# A minibinder for an MtnX-like phosphatase

The target is an MtnX-like HAD-IB family phosphatase from a Chloroflexota bacterium.

Target sequence: MTPAIFIDFDGTIVPYDVEFEIFKKFGGEDKAGDVVARWERKELNVPERLTLGFTALREAGVKKSQLDKFLKEVPLDPSFPAFLDFLHRQNWQHAILSDGLVWYIEGVFKKHKLDLPLIISNDIDFENNWRLSFPHHNGDCSSCRQCAACKRYPIREAKAWSDLVVLITDGRADRWAAIECDVVFAKEPLLSTLKLWKKPRKVFAFENFEDVEKELTKLGGG

Starting binder: MARPPYYKVTVEADELARRLGLRPAELVRNGSGAMWFLRENRDGREYDSLYFRTEEDAERFAARLR

Here is the predicted structure of the unmutated complex.
Amino acid sequence: MTPAIFIDFDGTIVPYDVEFEIFKKFGGEDKAGDVVARWERKELNVPERLTLGFTALREAGVKKSQLDKFLKEVPLDPSFPAFLDFLHRQNWQHAILSDGLVWYIEGVFKKHKLDLPLIISNDIDFENNWRLSFPHHNGDCSSCRQCAACKRYPIREAKAWSDLVVLITDGRADRWAAIECDVVFAKEPLLSTLKLWKKPRKVFAFENFEDVEKELTKLGGG
Amino acid sequence: MARPPYYKVTVEADELARRLGLRPAELVRNGSGAMWFLRENRDGREYDSLYFRTEEDAERFAARLR
């Protein structure tokens, strides 16, 4: 068995959207905080959200050091470190698959002293006027225009060599990536959507990564 | 507890097929040591990146491209 395990970050490994908390805390009432409201009103795609939010922070004089300090306050699900150890012991391929930013995902992992896995996400270059770049924005993302990092592409690529593609996520935006997988661990409202669609064939609820490990152990026979 | 990061070899898009006659899935299944293949877009150009668990495997693969 050759699994490929994709794990969402915001709302899954950590209890909230780190990007949105940054915008709310540092963006002031009228600017980056407004980005969250506009996203909720469906006025923005992900590249616009990231660009408007981080540009507003830079123009407001927010420093990277303030953001890095905030990352030290971000908790993660207490069951996640043991789950990461489980994946390592199984020698199972895994990656963080996120439409956020590599920088803050790495920052949280480092704060909690976790080994960095492969991170498939978007980049910010603080040394170059906070320039955003989207190395995983491809043809599928371009046609739907919602994502900056296409989650469907790495899942489809993994199916060429993996016999078990798994996605662990809380986000309804992930529904299109989820139907490409063999197994999905989901929270509401995504869980209900996938069960209604009857795709993929194996959809599990989860509260934490202990739940995920139990089900994966059954699938691995071990 | 510091597990090393993945080691990456990056080439221009489609160079693996052109130079070696290999598809990404063949690399993983043929024991090259590659763990992941991703197409990446940077500055309007496409690249193919292979990710390896060890530096030795990455360097051995990179040597085939020189």
């Amino acid at each position: 068995m050759t699994p490929a395990i994709f794990i969402d970050f915001d709302g899954t490994i950590v209890p909230y959207d780190v990007e949105f908390e940054i915008f709310k805390k540092f963006g002031g009432e009228d600017k980056a905080g407004d980005v969250v409201a506009r996203w909720e009103r469906k006025e923005l795609n992900v590249p616009e959200r990231l660009t408007l939010g981080f540009t507003a922070l830079r123009e407001a004089g927010v420093k990277k050091s303030q953001l890095d300090k905030f990352l030290k306050e971000v908790p993660l699900d207490p069951s996640f470190p043991a789950f990461l150890d489980f994946l390592h012991r199984q020698n199972w391929q895994h990656a963080i698959l996120s439409d956020g930013l590599v920088w803050y995902i790495e920052g949280v992992f480092k704060k909690h002293k976790l080994d960095l896995p492969l991170i498939i996400s978007n980049d910010i270059d603080f040394e170059n006027n906070w320039r955003l770049s989207f190395p995983h924005h491809n043809g599928d993302c371009s046609s739907c225009r919602q994502c900056a990092a296409c989650k469907r592409y790495p899942i489809r690529e993994a199916k060429a060599w993996s016999d078990l593609v798994v996605l662990i996520t809380d986000g309804r935006a992930d529904r299109w990536a989820a139907i490409e997988c063999d197994v999905v661990f989901a929270k509401e409202p995504l869980l209900s959507t996938l069960k209604l669609w009857k795709k993929p064939r194996k959809v599990f609820a989860f509260e934490n990564f202990e739940d995920v490990e139990k089900e994966l152990t059954k699938l691995g026979g071990g | 507890m510091a597990r090393p990061p993945y080691y990456k070899v990056t080439v221009e898009a489609d160079e693996l097929a052109r130079r070696l006659g290999l598809r990404p899935a063949e690399l993983v299944r043929n024991g090259s040591g590659a763990m992941w293949f991703l197409r990446e877009n940077r500055d309007g150009r496409e690249y193919d990146s292979l990710y390896f668990r060890t530096e030795e495997d990455a360097e051995r693969f990179a040597a085939r491209l020189r």

Every structure and binding effect described here is predicted by computation rather than measured.

## The second strand and the N-terminal loop

Is the predicted effect of the binder edits Met1His+Glu40Ser+Asp43Glu on affinity positive, negative, or null?

Negative, so the starting binder remains the template, the best design so far. In it, Met1 grazes target Asp115, Glu40 rests against target His136, and Asp43 forms a salt bridge with target Arg131. The mutant cannot be placed reliably on the target, and no single edit can be blamed.

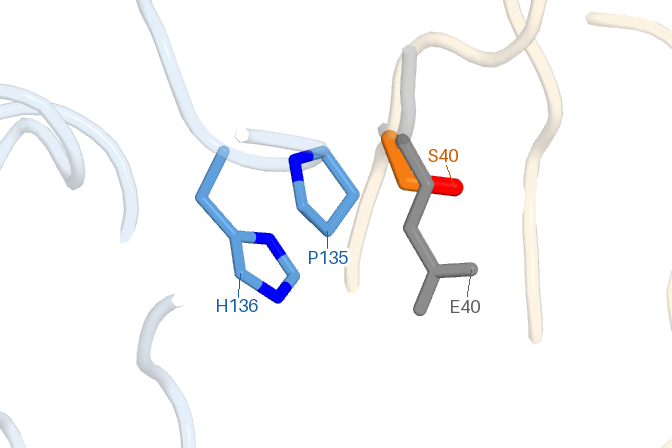
Glu40Ser, with the old side chain in gray, the new one in orange, and target Pro135 and His136 in blue. These views use one predicted model apiece and draw its polar contacts as dashes; the discussion ignores those that don't recur across predictions.

What verdict describes the predicted binding consequence of Pro4Arg+Met35Gln+Leu38Val?

Improvement. Binder Arg4 brushes target Asp115 and Leu116, where proline had no lasting contact. Gln35 still lies against target Gln93, and its amide adds a hydrogen bond. The shorter Val38 keeps target Ile120 but gives up Leu118.

Elsewhere, binder Phe37 gains contact with target Trp161, binder Glu40 meets target Pro135, and the binder's Arg39 backbone bonds to target Glu157, while binder Arg3 leaves target His88. The credit cannot be divided, and all three edits enter the template.

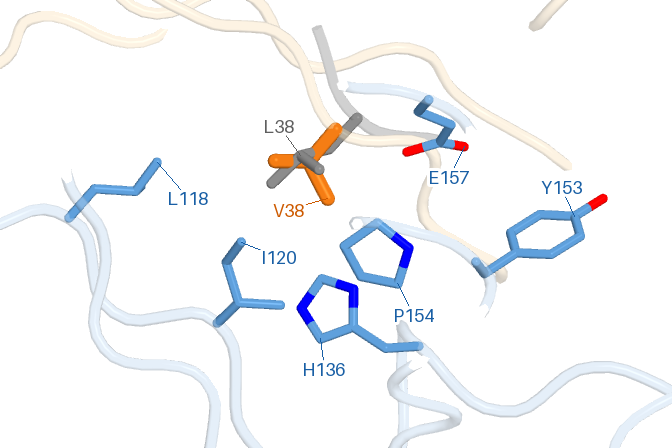
Leu38Val among target Leu118, Ile120, His136 and Glu157.

Would you expect Arg39Glu to be a gain or a loss for binding?

Seemingly a large loss, and the edit is dropped. Binder Arg39 hydrogen-bonds through its backbone to target Glu157, whereas the mutant has no dependable bound model. Glutamate has the same backbone, so the likelier cause is the charge reversal beside an acidic target residue.

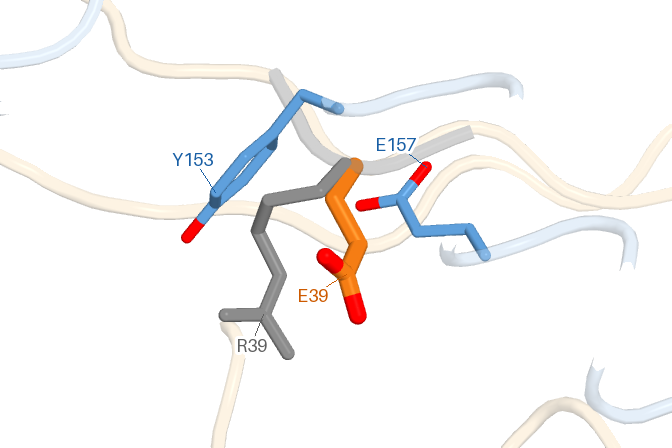
Arg39Glu, overlaid on the template's pose, beside target Tyr153 and Glu157.

Where does Pro5Thr land in predicted binding relative to the template?

Above it, and the edit is kept. Binder Pro5 has no stable partner, but Thr5 sits against target Asp115 and hydrogen-bonds to the backbone of target Leu116. Threonine offers a backbone NH and a hydroxyl that proline lacks, which probably helps fasten the loop. Binder Arg53 also gains a hydrogen bond to target Asn91, while binder Asn41 loses its bond to the backbone of target His137.

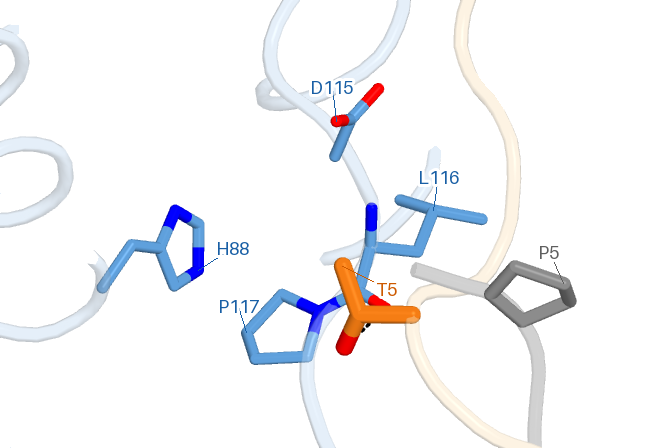
Pro5Thr beside target His88, Asp115, Leu116 and Pro117.

## Around target Trp161, Leu116 and Pro135

Is the computed effect of Met1Phe+Val28Ala+Phe37Leu on affinity positive, negative, or null?

Strongly negative, so the template stands. Binder Met1 has no regular contact, but Val28 and Phe37 both press on target Trp161, and Phe37 also meets target Glu157. Shrinking both plausibly removes nonpolar cover from the tryptophan, though the edits are not separated and the mutant's placement is uncertain.

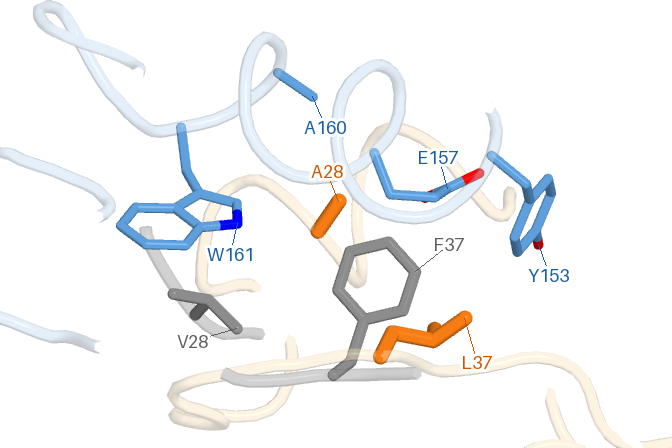
Val28Ala+Phe37Leu near target Tyr153, Glu157, Ala160 and Trp161.

What does Ala2Arg bring to modelled binding?

Decline. Binder Ala2 nestles against target Lys110 and Leu116, while arginine only skims the target from Lys113 to Leu116. A long, positive side chain may be unwelcome among these lysines, and alanine stays.

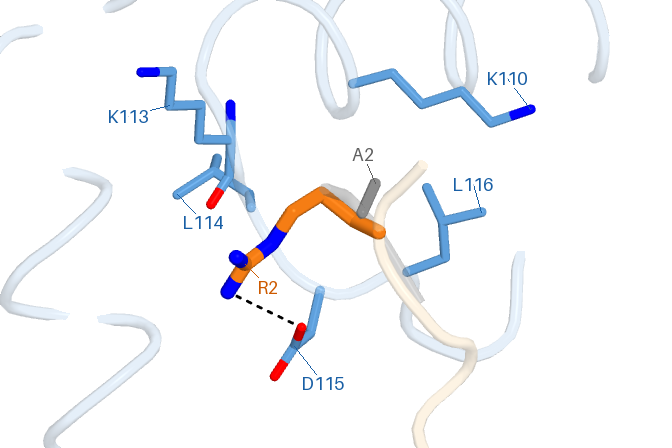
Ala2Arg beside target Lys110, Lys113 and Leu116.

In your view, is Glu40Arg a gain or a loss for predicted binding?

Seemingly a heavy loss, so Glu40 remains. The binder's glutamate rests on target Pro135, whereas arginine makes only glancing contact with target Asp123, Pro135 and His136. Nearby, binder Arg42 loses both its salt bridge to target Asp123 and its contact with Pro135. The added positive charge may displace this neighbor.

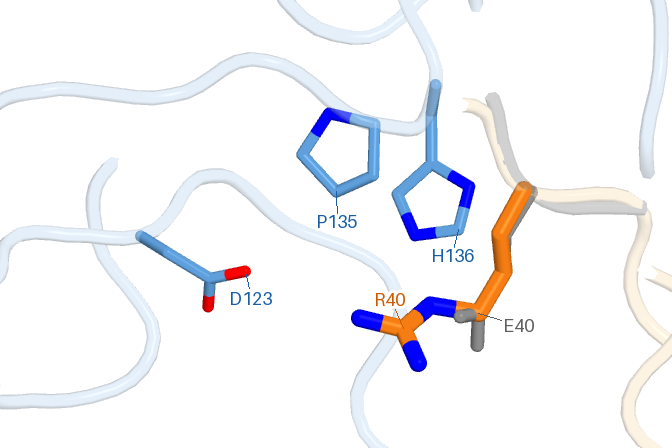
Glu40Arg with target Asp123, Pro135 and His136.

## The rim of the interface and beyond

Where does the modelled affinity of Ser32Asp fall relative to the template?

On par, and the edit is not adopted. Neither serine nor aspartate at this binder loop position engages the target consistently, which may be why the new charge matters so little.

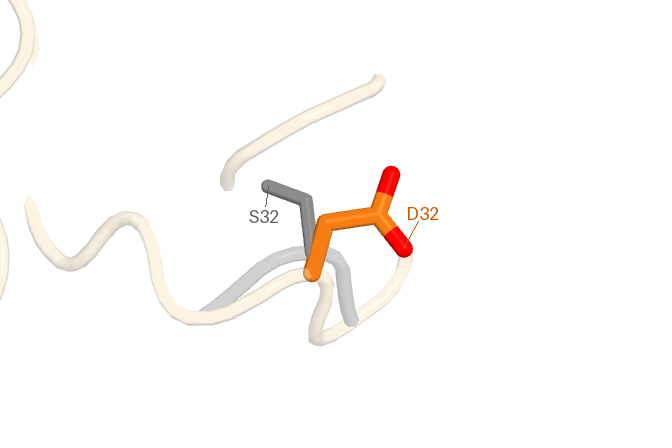
Ser32Asp, with no target residue near enough to be drawn.

Is the expected effect of Ala2Arg+Glu40Arg+Glu56Ala on affinity positive, negative, or null?

Sharply negative, and none is kept. No trustworthy complex emerges. In the template, Ala2 touches target Lys110 and Leu116, Glu40 touches target Pro135, and Glu56, in the third helix, has no settled contact. Each arginine is unfavorable alone, so the pair could explain the result, leaving the effect of Glu56Ala unknown.

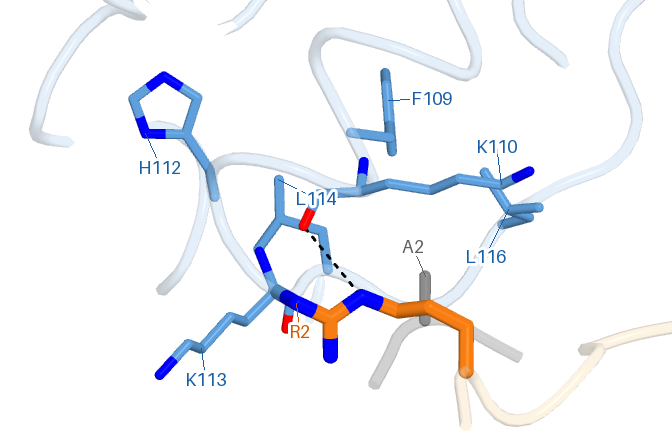
Ala2Arg near target Phe109, Lys110, Lys113 and Leu116.

Which verdict sums up the predicted binding consequence of Ala17Leu?

Improvement, and Leu17 joins the template. This position in the binder's first helix has no persistent target contact before or after, so contacts do not explain the gain. Leucine might steady the binder's own fold, but that is conjecture.

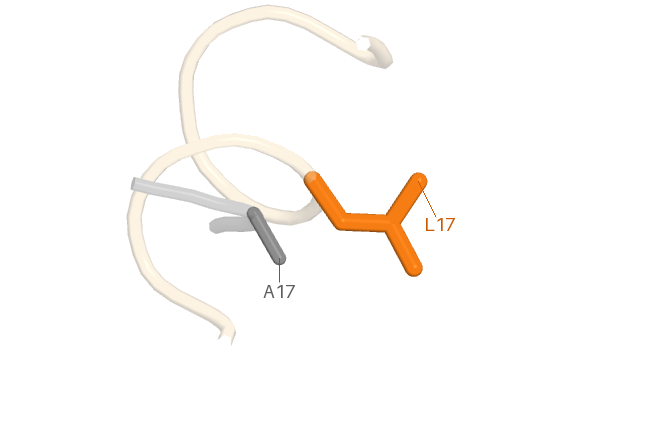
Ala17Leu, with no target residue within drawing range.

## Facing target Glu106, Leu118 and Gln93

Would you call Arg4Val a gain or a loss for computed binding?

Seemingly a major loss, and arginine is retained. In the current template, Arg4 forms a salt bridge with target Glu106 and lies along target Leu116. Valine has neither the charge nor the reach for that bridge, a likely reason the mutant finds no convincing position on the target.

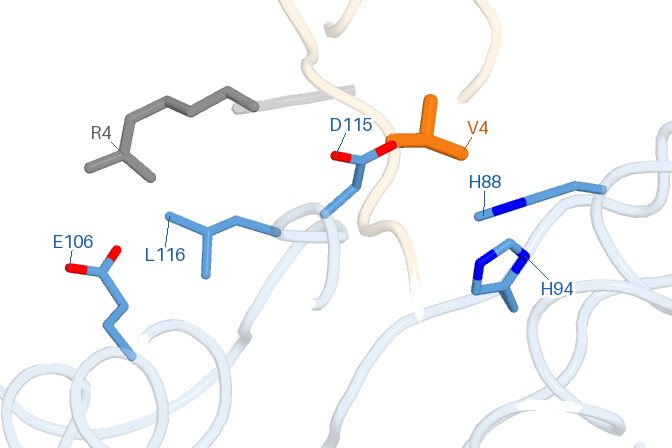
Arg4Val, superimposed on the template's pose, near target Glu106, Asp115 and Leu116.

Where is Arg4Val+Phe37Lys+Asn41Thr predicted to land relative to the template?

Far below it, and the edits are discarded. Besides removing binder Arg4, they put a charge in place of the Phe37 ring that meets target Glu157 and Trp161. They also replace binder Asn41, which in this template bonds to the backbones of target Pro135 and, once again, His137. The mutant's contacts are uncertain, and since Arg4Val is so damaging alone, the other edits cannot be judged.

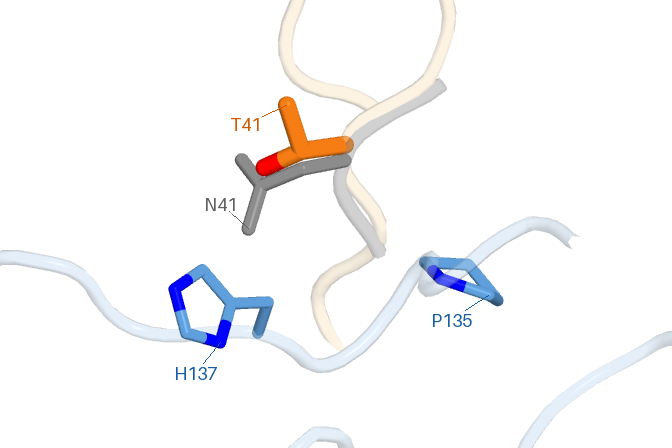
Asn41Thr beside target Pro135 and His137.

Is the modelled effect of Tyr51Asn on affinity positive, negative, or null?

Very negative, so tyrosine stays. Tyr51, on the binder's third strand, leans on target Leu118, and without it the binder has no reliable placement. Small, polar asparagine is probably a poor substitute for a ring covering that hydrophobic side chain.

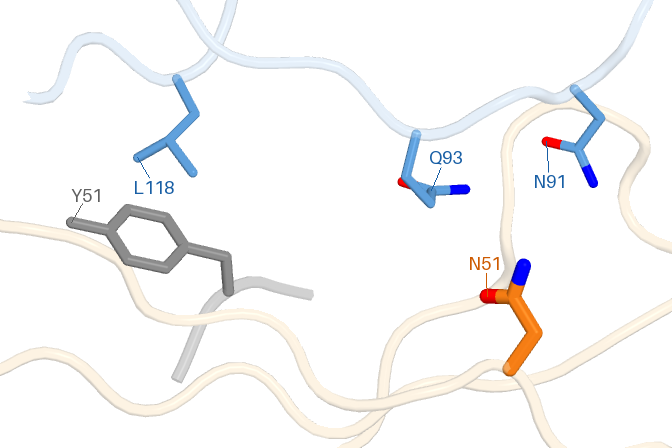
Tyr51Asn, laid over the template's pose, with target Asn91, Gln93 and Leu118.

What is the computed binding consequence of Arg53Trp?

Decline. Binder Arg53 hydrogen-bonds to target Asn91. Tryptophan settles against target Gln93 instead, and binder Gln35 loses its own packing there. The bulky ring appears to sacrifice a polar bond while crowding a neighbor, and it is not carried forward.

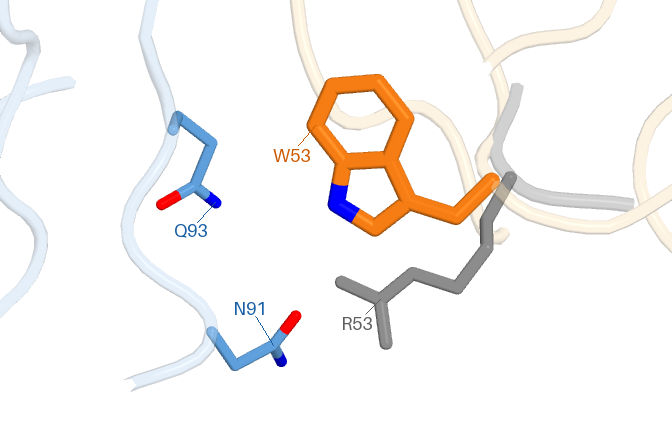
Arg53Trp next to target Asn91 and Gln93.

Do you expect a gain or a loss in binding from Arg4Phe+Ala25Phe+Gln35His?

Seemingly a severe loss, leaving the template unchanged. Binder Arg4 pairs with target Glu106, binder Ala25 fits against target Ala160, and binder Gln35 bonds to target Gln93. The mutant yields no credible bound structure. Lost charge, added bulk and altered hydrogen bonding could each contribute.

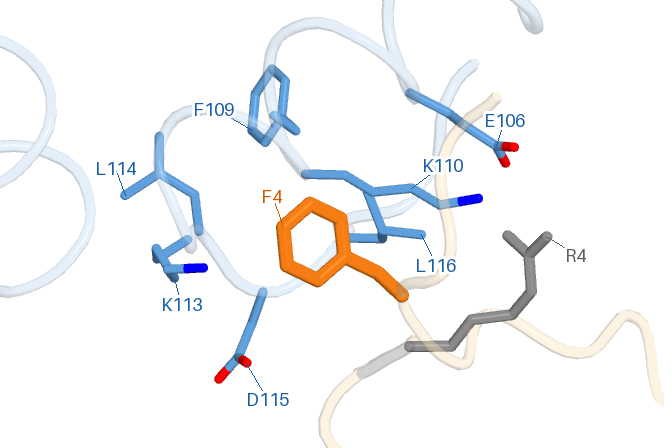
Arg4Phe, placed on the template's pose, near target Glu106, Lys110 and Leu116.

## The second strand beside target Ile120 and Glu157

Where does Val38Thr stand against the template in predicted affinity?

About level, and valine is kept. Similar in shape, binder Thr38 preserves the contact with target Ile120 and adds one with His136. However, the binder's Arg39 backbone loses its bond to target Glu157, so the changes may cancel.

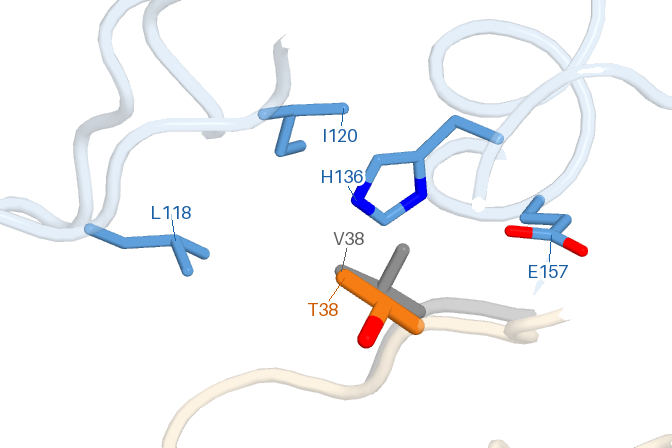
Val38Thr among target Leu118, Ile120, His136 and Glu157.

Is the predicted effect of Phe37Met on affinity positive, negative, or null?

Strongly negative, and the edit is rejected. Binder Phe37 lies against target Glu157 and Trp161, while methionine loses the tryptophan and scarcely reaches the glutamate. The binder's Arg39 backbone also lets go of Glu157. Hydrophobicity alone seems insufficient here, and the flat, rigid ring may help seat the strand.

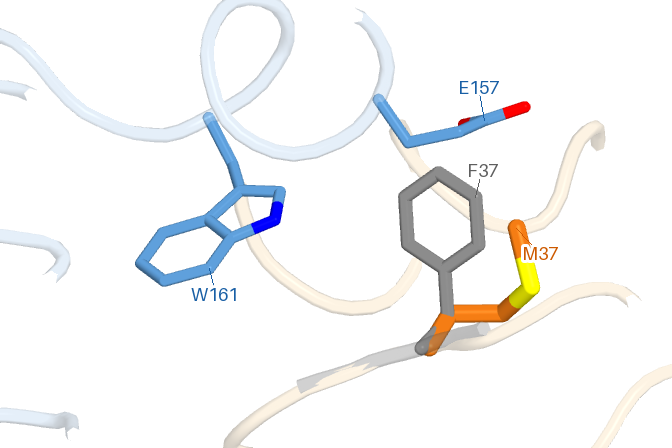
Phe37Met facing target Glu157 and Trp161.

## The whole interface

The best design carries Pro4Arg+Pro5Thr+Ala17Leu+Met35Gln+Leu38Val. It is predicted to bind far better than the starting binder, with a confidently modelled interface.

Final binder: MARRTYYKVTVEADELLRRLGLRPAELVRNGSGAQWFVRENRDGREYDSLYFRTEEDAERFAARLR

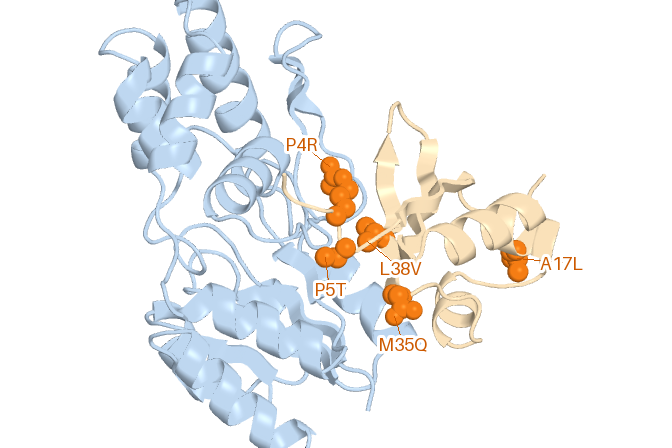
The final complex, with the target in pale blue, the binder in pale orange, and the changed side chains as orange spheres.

In the binder's N-terminal loop, the predictions favor a small Ala2, a positive Arg4 to pair with target Glu106, and Thr5 to bond with the backbone of target Leu116.

At the center, they favor aromatic binder side chains: Phe37 against target Trp161, and Tyr51 against target Leu118. Binder Trp36, never edited, touches both of those target residues as well. At binder position 38, either valine or threonine suits target Ile120.

Around this core, the favored design has polar partners, with binder Gln35 and Arg53 bonding to target Gln93 and Asn91. It keeps Arg39 near target Glu157, Glu40 on target Pro135, and Arg42 paired with target Asp123. Binder Leu17 is favored without a clear reason.

The predictions argue against reversing the charge at binder position 39 or 40, removing the ring at 37 or 51, giving up Arg4, or introducing arginine at 2 or tryptophan at 53.